Researcher: The target is a haloacid dehalogenase-like hydrolase from Pleosporineae.

Target sequence: MAEEYLKTASWWFFDLDDTLHEFRKASSSAVDATLHLIIQQQTQQPIPQKDTITFADLKAAYSKVLKETTSSAFTDGKTSHEYRADRFKATLKTLGLSPTPNQITEILEVYEKILTQHLTLKPGAIPLLKFLKQQGKNVAIVTEGPQDAQQRTVAALGLEPYFDRLITTNAVGVAKVDGLFERALELLEVEGRDVVMVGDSWDRDVVPAGKAGIRCVWYAEGSGEEERVVGFGGKGEERVVVADSLGKLRGMVGGVVME

Starting binder sequence: MKSELQKIFDSFLENLGEDFPTSAQKIAAVNAMLYIVNNIDYPDASDKEKDDMKAMLRIRLRKAKRLYADGDERRLQH

Structure prediction before any mutation:
Amino acid sequence: MAEEYLKTASWWFFDLDDTLHEFRKASSSAVDATLHLIIQQQTQQPIPQKDTITFADLKAAYSKVLKETTSSAFTDGKTSHEYRADRFKATLKTLGLSPTPNQITEILEVYEKILTQHLTLKPGAIPLLKFLKQQGKNVAIVTEGPQDAQQRTVAALGLEPYFDRLITTNAVGVAKVDGLFERALELLEVEGRDVVMVGDSWDRDVVPAGKAGIRCVWYAEGSGEEERVVGFGGKGEERVVVADSLGKLRGMVGGVVME
Amino acid sequence: MKSELQKIFDSFLENLGEDFPTSAQKIAAVNAMLYIVNNIDYPDASDKEKDDMKAMLRIRLRKAKRLYADGDERRLQH
């Protein structure tokens, strides 16, 4: 039985990071490059320091700072530059270092450069979005992130022709778990029953979209034989499609098995 | 009409992120739920329901283990 809502929904919502592109890979490369830069900056100081800062020390400090801010969802009106500057300053402060403004500028330039250089689409992303647009569907990207950074990402990935709206937690001021999907429905003047949400996070995409009355595809990349429909929600009428590739999802929408 | 196990499972998945915020806690919780589905008798739950639950739990476990290896902070690296 094909899920009819995949064919009848008028709006398609997509998560961005790790759903349409390889964000974890790109961001990991950017972080590692900036931590190596910080080591280089410290070894080039005119006054020798008694203690050597290792990559492992930096990575641990960086991770600690990130853990302390895990619930923010970028909702407090800052730019990506401000979030990143605060994060790297806090990381260095944890290690007893006070970077100059020029050192921070260099860190942020390297971070953005390496991040952008490593942006890579998930297989099947553009073919799926293009197919949906060709079928007359409306597409929104609904994402947790700074508005400015997410706009640069969709531009660099060439996604702009294939979506109608970019909705960020940063621009709306509300996290996915705190009502972003309800706000998106209101903004777009659509009902949840007319929307399909595609996301990789059960907790940040599937659950909160479902609470907004939006039917979901759980993008579980690499799950293998997990192309299935499972029951979820109060009366058991809510269906979550599990898809392990965007190519297979396109096949479900078009009624053609891809591959 | 949902089976008793399906009601428990749906509540578990709905609240997993809030009740178990770290990847380590999620790994432990998902393994406990896998034990329940595999070992406790719920005669009103079909084999298909149990198979679907196990598939979803295995996917959740794989994702939680990946987050544990990478840390829980990945989404903040913008």

Modeller: All structures and binding outcomes here are computed rather than measured.

Researcher: Is the binder's Ile59Phe variant stronger or weaker than the starting design?

Modeller: Weaker, by prediction. Ile59, in helix 3, rests against target Trp218, Ala220 and Ser223. With phenylalanine, the binder cannot be placed reliably, so it is only an inference that the ring is too bulky.

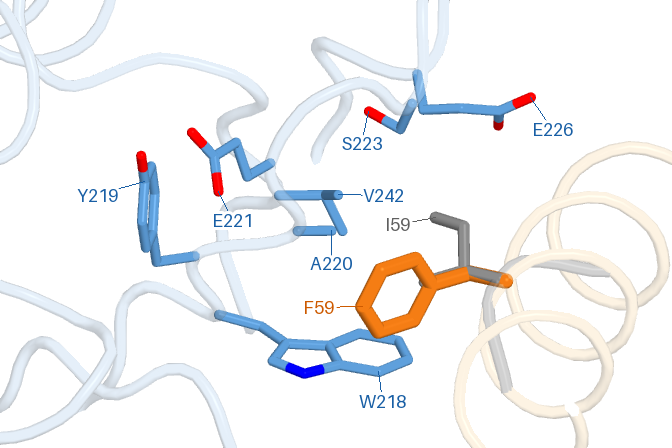
Ile59Phe overlaid on the earlier pose near target Trp218, Ala220 and Ser223, with the old side chain gray, the new orange and target residues blue. Only one of the repeated predictions is pictured each time, with dashes for its possible hydrogen bonds; the text counts only contacts that most of the models share.

Researcher: Does His78Tyr improve binding?

Modeller: No, predicted binding is worse. The binder's terminal histidine hydrogen-bonds to target Asp17 and Gln150 amid Phe23, Phe74 and Pro146. The tyrosine candidate has no trustworthy bound arrangement to show what changes.

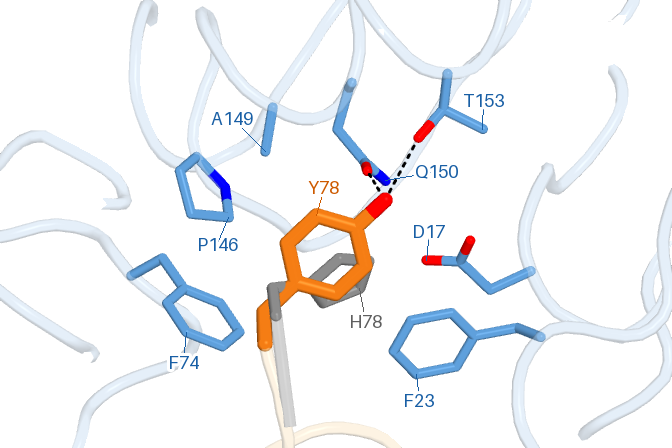
His78Tyr near target Asp17, Phe23, Phe74 and Gln150.

Researcher: Does Lys63Tyr make the binder stick better?

Modeller: No, modelled binding stays roughly where it was. In helix 3, Lys63 forms a salt bridge with target Asp200 and hydrogen-bonds to its backbone. Tyrosine instead lies against target Trp218, Ala220 and Ser223, perhaps an even trade.

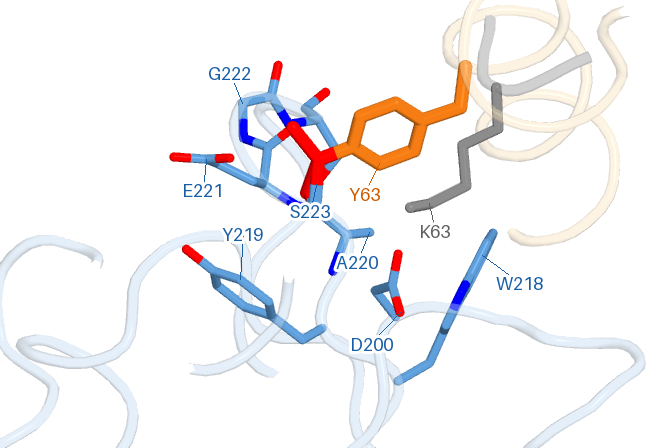
Lys63Tyr near target Asp200, Trp218, Ala220 and Ser223.

Researcher: Tighter or looser after Glu73Val?

Modeller: Looser, in the prediction. Glu73, in the binder's tail loop, touches target Leu66. The valine candidate's placement is too uncertain for contacts to explain the drop.

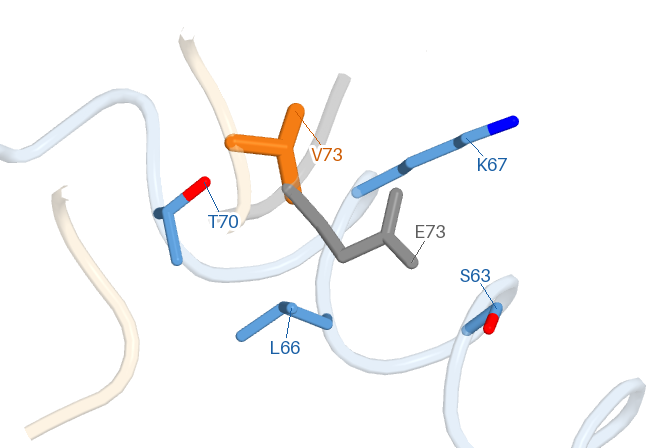
Glu73Val near target Leu66, Lys67 and Thr70.

Researcher: Does Asp10Met bind more tightly or more loosely than the incumbent, still the starting design?

Modeller: Neither; it is expected to bind about as well. Asp10, in helix 1, only grazes the target loop from Gly231 to Gly233. Methionine settles against target Phe232, but packing is lost elsewhere, including that of binder Leu76 with target Phe74.

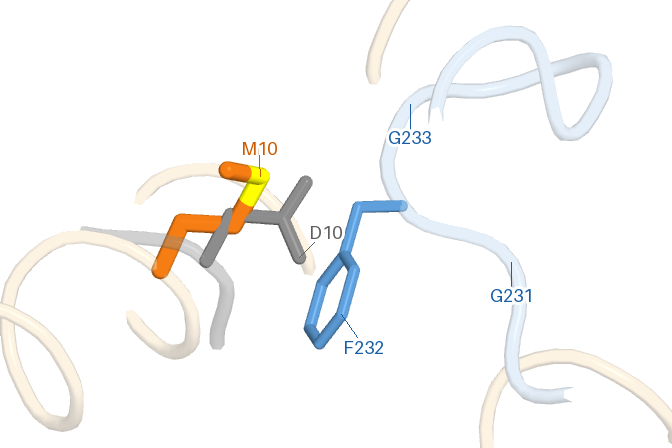
Asp10Met near target Gly231, Phe232 and Gly233.

Researcher: Is Arg75Val a stronger or weaker binder?

Modeller: Neither, it is predicted to be about on par. The tail's Arg75 pairs with target Glu144 and hydrogen-bonds to the backbone of target Thr70, whereas valine holds no lasting contact. Removing a positive charge near target Arg204 may compensate.

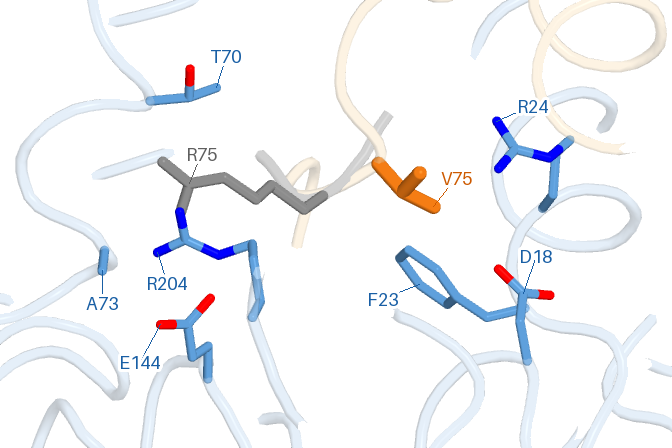
Arg75Val near target Thr70, Glu144 and Arg204.

Researcher: Does Asp10Ser help binding?

Modeller: No, computed binding stays about the same. Like aspartate, serine merely brushes target Gly231 and Phe232. Together with the methionine result, this suggests position 10 contributes little.

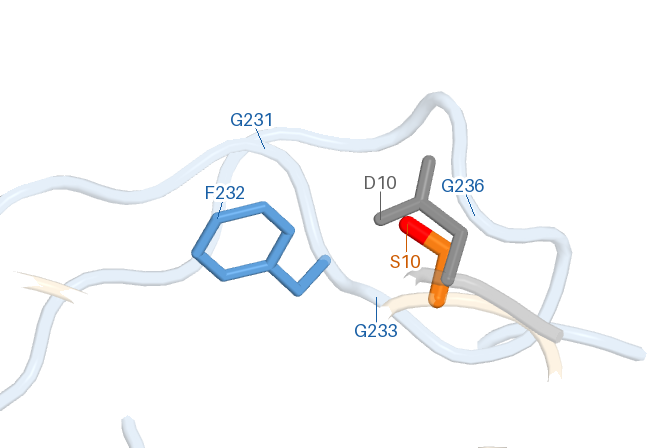
Asp10Ser near target Gly231, Phe232 and Gly236.

Researcher: Does the binder hold on better with Glu14Asp?

Modeller: No, the mutation makes predicted binding worse. Glu14, in helix 1, leans on target Lys211. Aspartate keeps the charge with less reach, which might matter, but this candidate yields no dependable complex to confirm that.

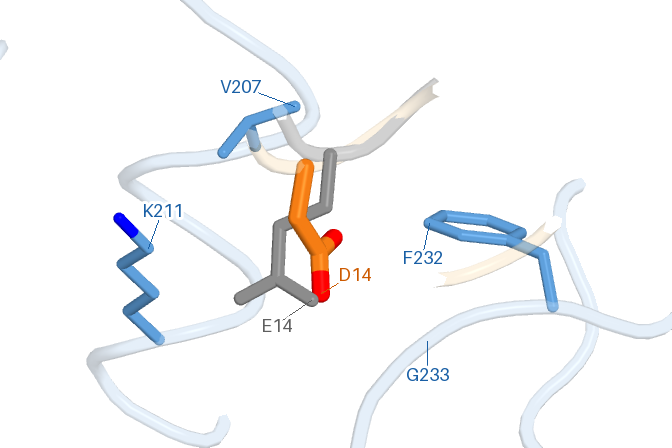
Glu14Asp near target Val207, Lys211 and Phe232.

Researcher: Tighter or looser with Arg74Ala?

Modeller: Tighter, as modelled, so this candidate becomes the incumbent. Both residues touch target Arg24 from the tail, and alanine plausibly helps by doing so without a repelling positive charge. Binder Asp70 also gains packing against Arg24, and binder Gln77 a hydrogen bond to target Ser27, although binder Asp52 loses its salt bridge to target Arg228.

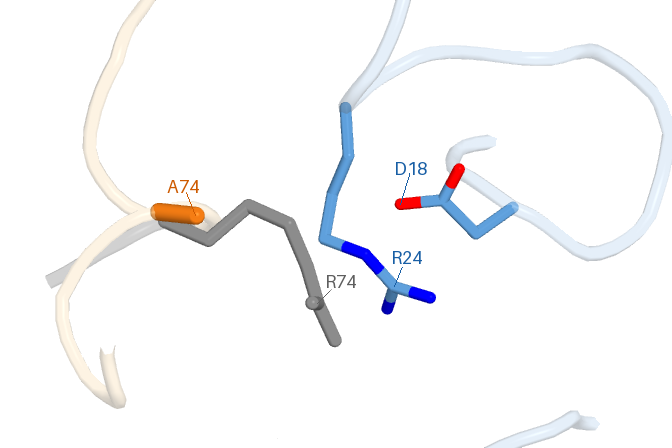
Arg74Ala near target Asp18 and Arg24.

Researcher: With Leu13Met added, does it bind more tightly or more loosely?

Modeller: Far more tightly, by prediction, and the incumbent now carries both mutations. Like leucine, this helix 1 methionine sits against target Trp202 and hydrogen-bonds to it through the binder backbone, so its own contacts do not explain the gain. Its flexibility may let helix 3 seat better: binder Ala55 now meets target Glu225, and binder Lys63 hydrogen-bonds to the backbone of target Tyr219.

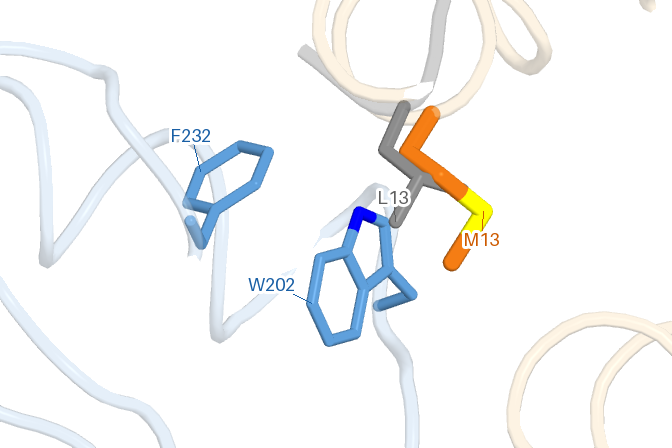
Leu13Met near target Trp202 and Phe232.

Researcher: On this background, is Glu73Val stronger or weaker than the incumbent?

Modeller: Much weaker, in the prediction. Either residue touches target Leu66 and Lys67, but binder Leu76 loses target Phe74, and binder Lys63 loses its bond to target Tyr219. Valine branches close to the backbone and may distort the tail.

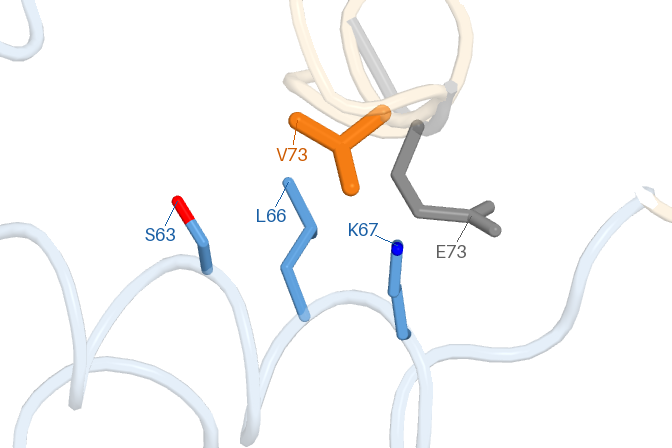
Glu73Val near target Ser63, Leu66 and Lys67.

Researcher: Does His78Tyr make this incumbent bind better?

Modeller: No, predicted binding stays about the same. Tyrosine keeps the hydrogen bond to target Asp17 and the packing with Phe23, Phe74 and Pro146. It loses the hydrogen bond to target Gln150 but gains others, including one to the backbone of target Glu144. Its earlier cost apparently depends on the rest of the binder.

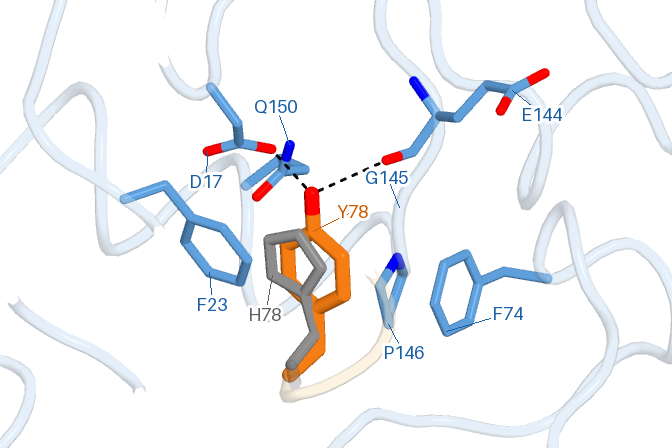
His78Tyr near target Asp17, Phe74, Glu144 and Gln150.

Researcher: Does Ile59Val make it stick better?

Modeller: No, modelled binding gets worse. Valine retains target Trp218 and Ala220 but no longer reaches Ser223 or Glu225. Since phenylalanine also fares worse, isoleucine seems to be the better fit in size and shape.

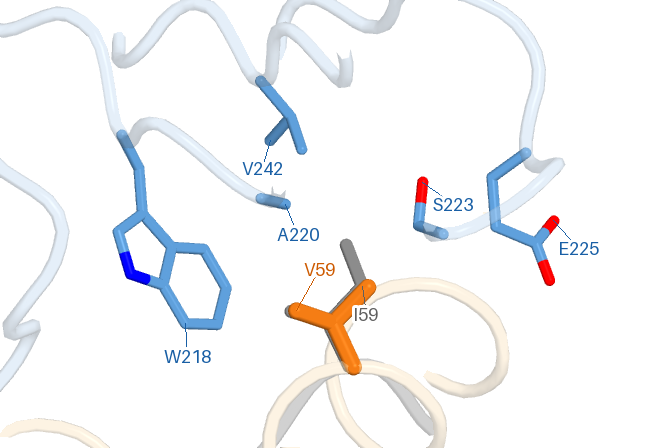
Ile59Val near target Trp218, Ala220, Ser223 and Glu225.

Researcher: Tighter or looser after Lys63Asn?

Modeller: Neither, really, as computed. Lysine here hydrogen-bonds to the backbones of target Asp200 and Tyr219 and lies against Trp218 and Ala220. Asparagine only skims Asp200 and Trp218, so those contacts appear dispensable, consistent with the tolerance for tyrosine.

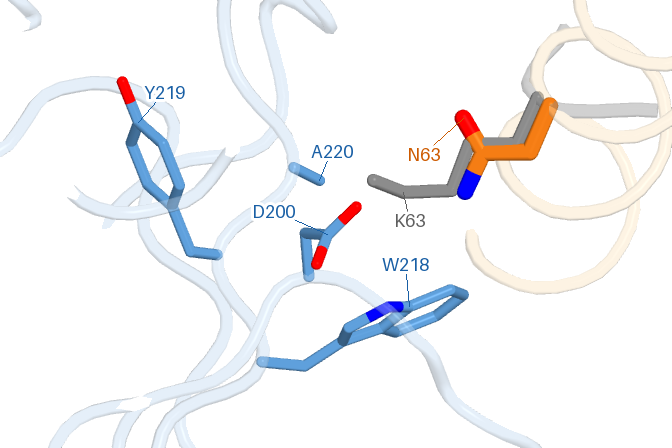
Lys63Asn near target Asp200, Trp218 and Tyr219.

Researcher: Does the His78Glu candidate bind more tightly or more loosely?

Modeller: More loosely, by prediction. Glutamate keeps the packing with target Phe23, Phe74 and Pro146 but lacks histidine's hydrogen bonds to target Asp17 and Gln150. It also brings a negative charge beside Asp17, probably causing repulsion.

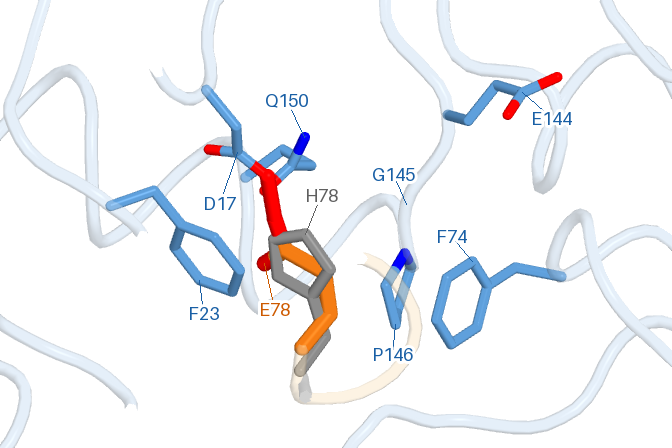
His78Glu near target Asp17, Phe23, Phe74 and Gln150.

Researcher: Is Glu73Tyr stronger or weaker than the incumbent?

Modeller: Neither, its expected binding is about level. Tyrosine contacts target Leu66 and Lys67 just as glutamate does. The charge therefore looks unnecessary, and valine's penalty more likely reflects its short, branched shape.

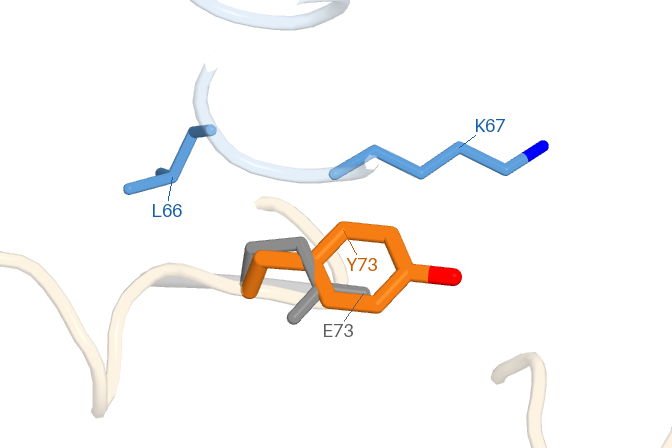
Glu73Tyr near target Leu66 and Lys67.

Researcher: Which candidate is best overall?

Modeller: Leu13Met/Arg74Ala, which has a confidently modelled interface and is predicted to bind far better than the start.

Final sequence: MKSELQKIFDSFMENLGEDFPTSAQKIAAVNAMLYIVNNIDYPDASDKEKDDMKAMLRIRLRKAKRLYADGDEARLQH

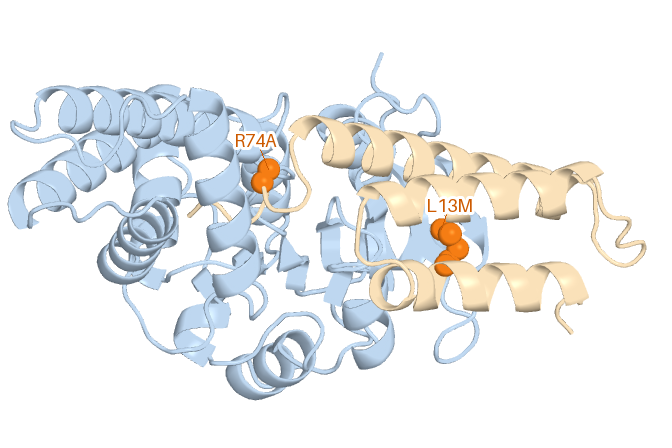
The final complex, with the target pale blue, the binder pale orange and the Leu13Met/Arg74Ala side chains as orange spheres.

Researcher: What does this target want from a binder?

Modeller: The predictions favor well-fitted hydrophobic side chains on the target's tryptophans: binder Met13 on Trp202, and binder Ile59, rather than valine or phenylalanine, on Trp218. Binder Met56 and Arg60 touch both rings, though neither is varied here. At binder position 14, glutamate is preferred to aspartate.

In the tail, they favor a small, neutral alanine over arginine at 74, beside target Arg24, and glutamate or tyrosine over valine at 73. Position 78 suits a hydrogen-bonding ring, with histidine safer than tyrosine, while glutamate is best avoided so close to target Asp17. Binder positions 10, 63 and 75 tolerate the mutations tried, so a modelled salt bridge or hydrogen bond does not by itself make a residue essential.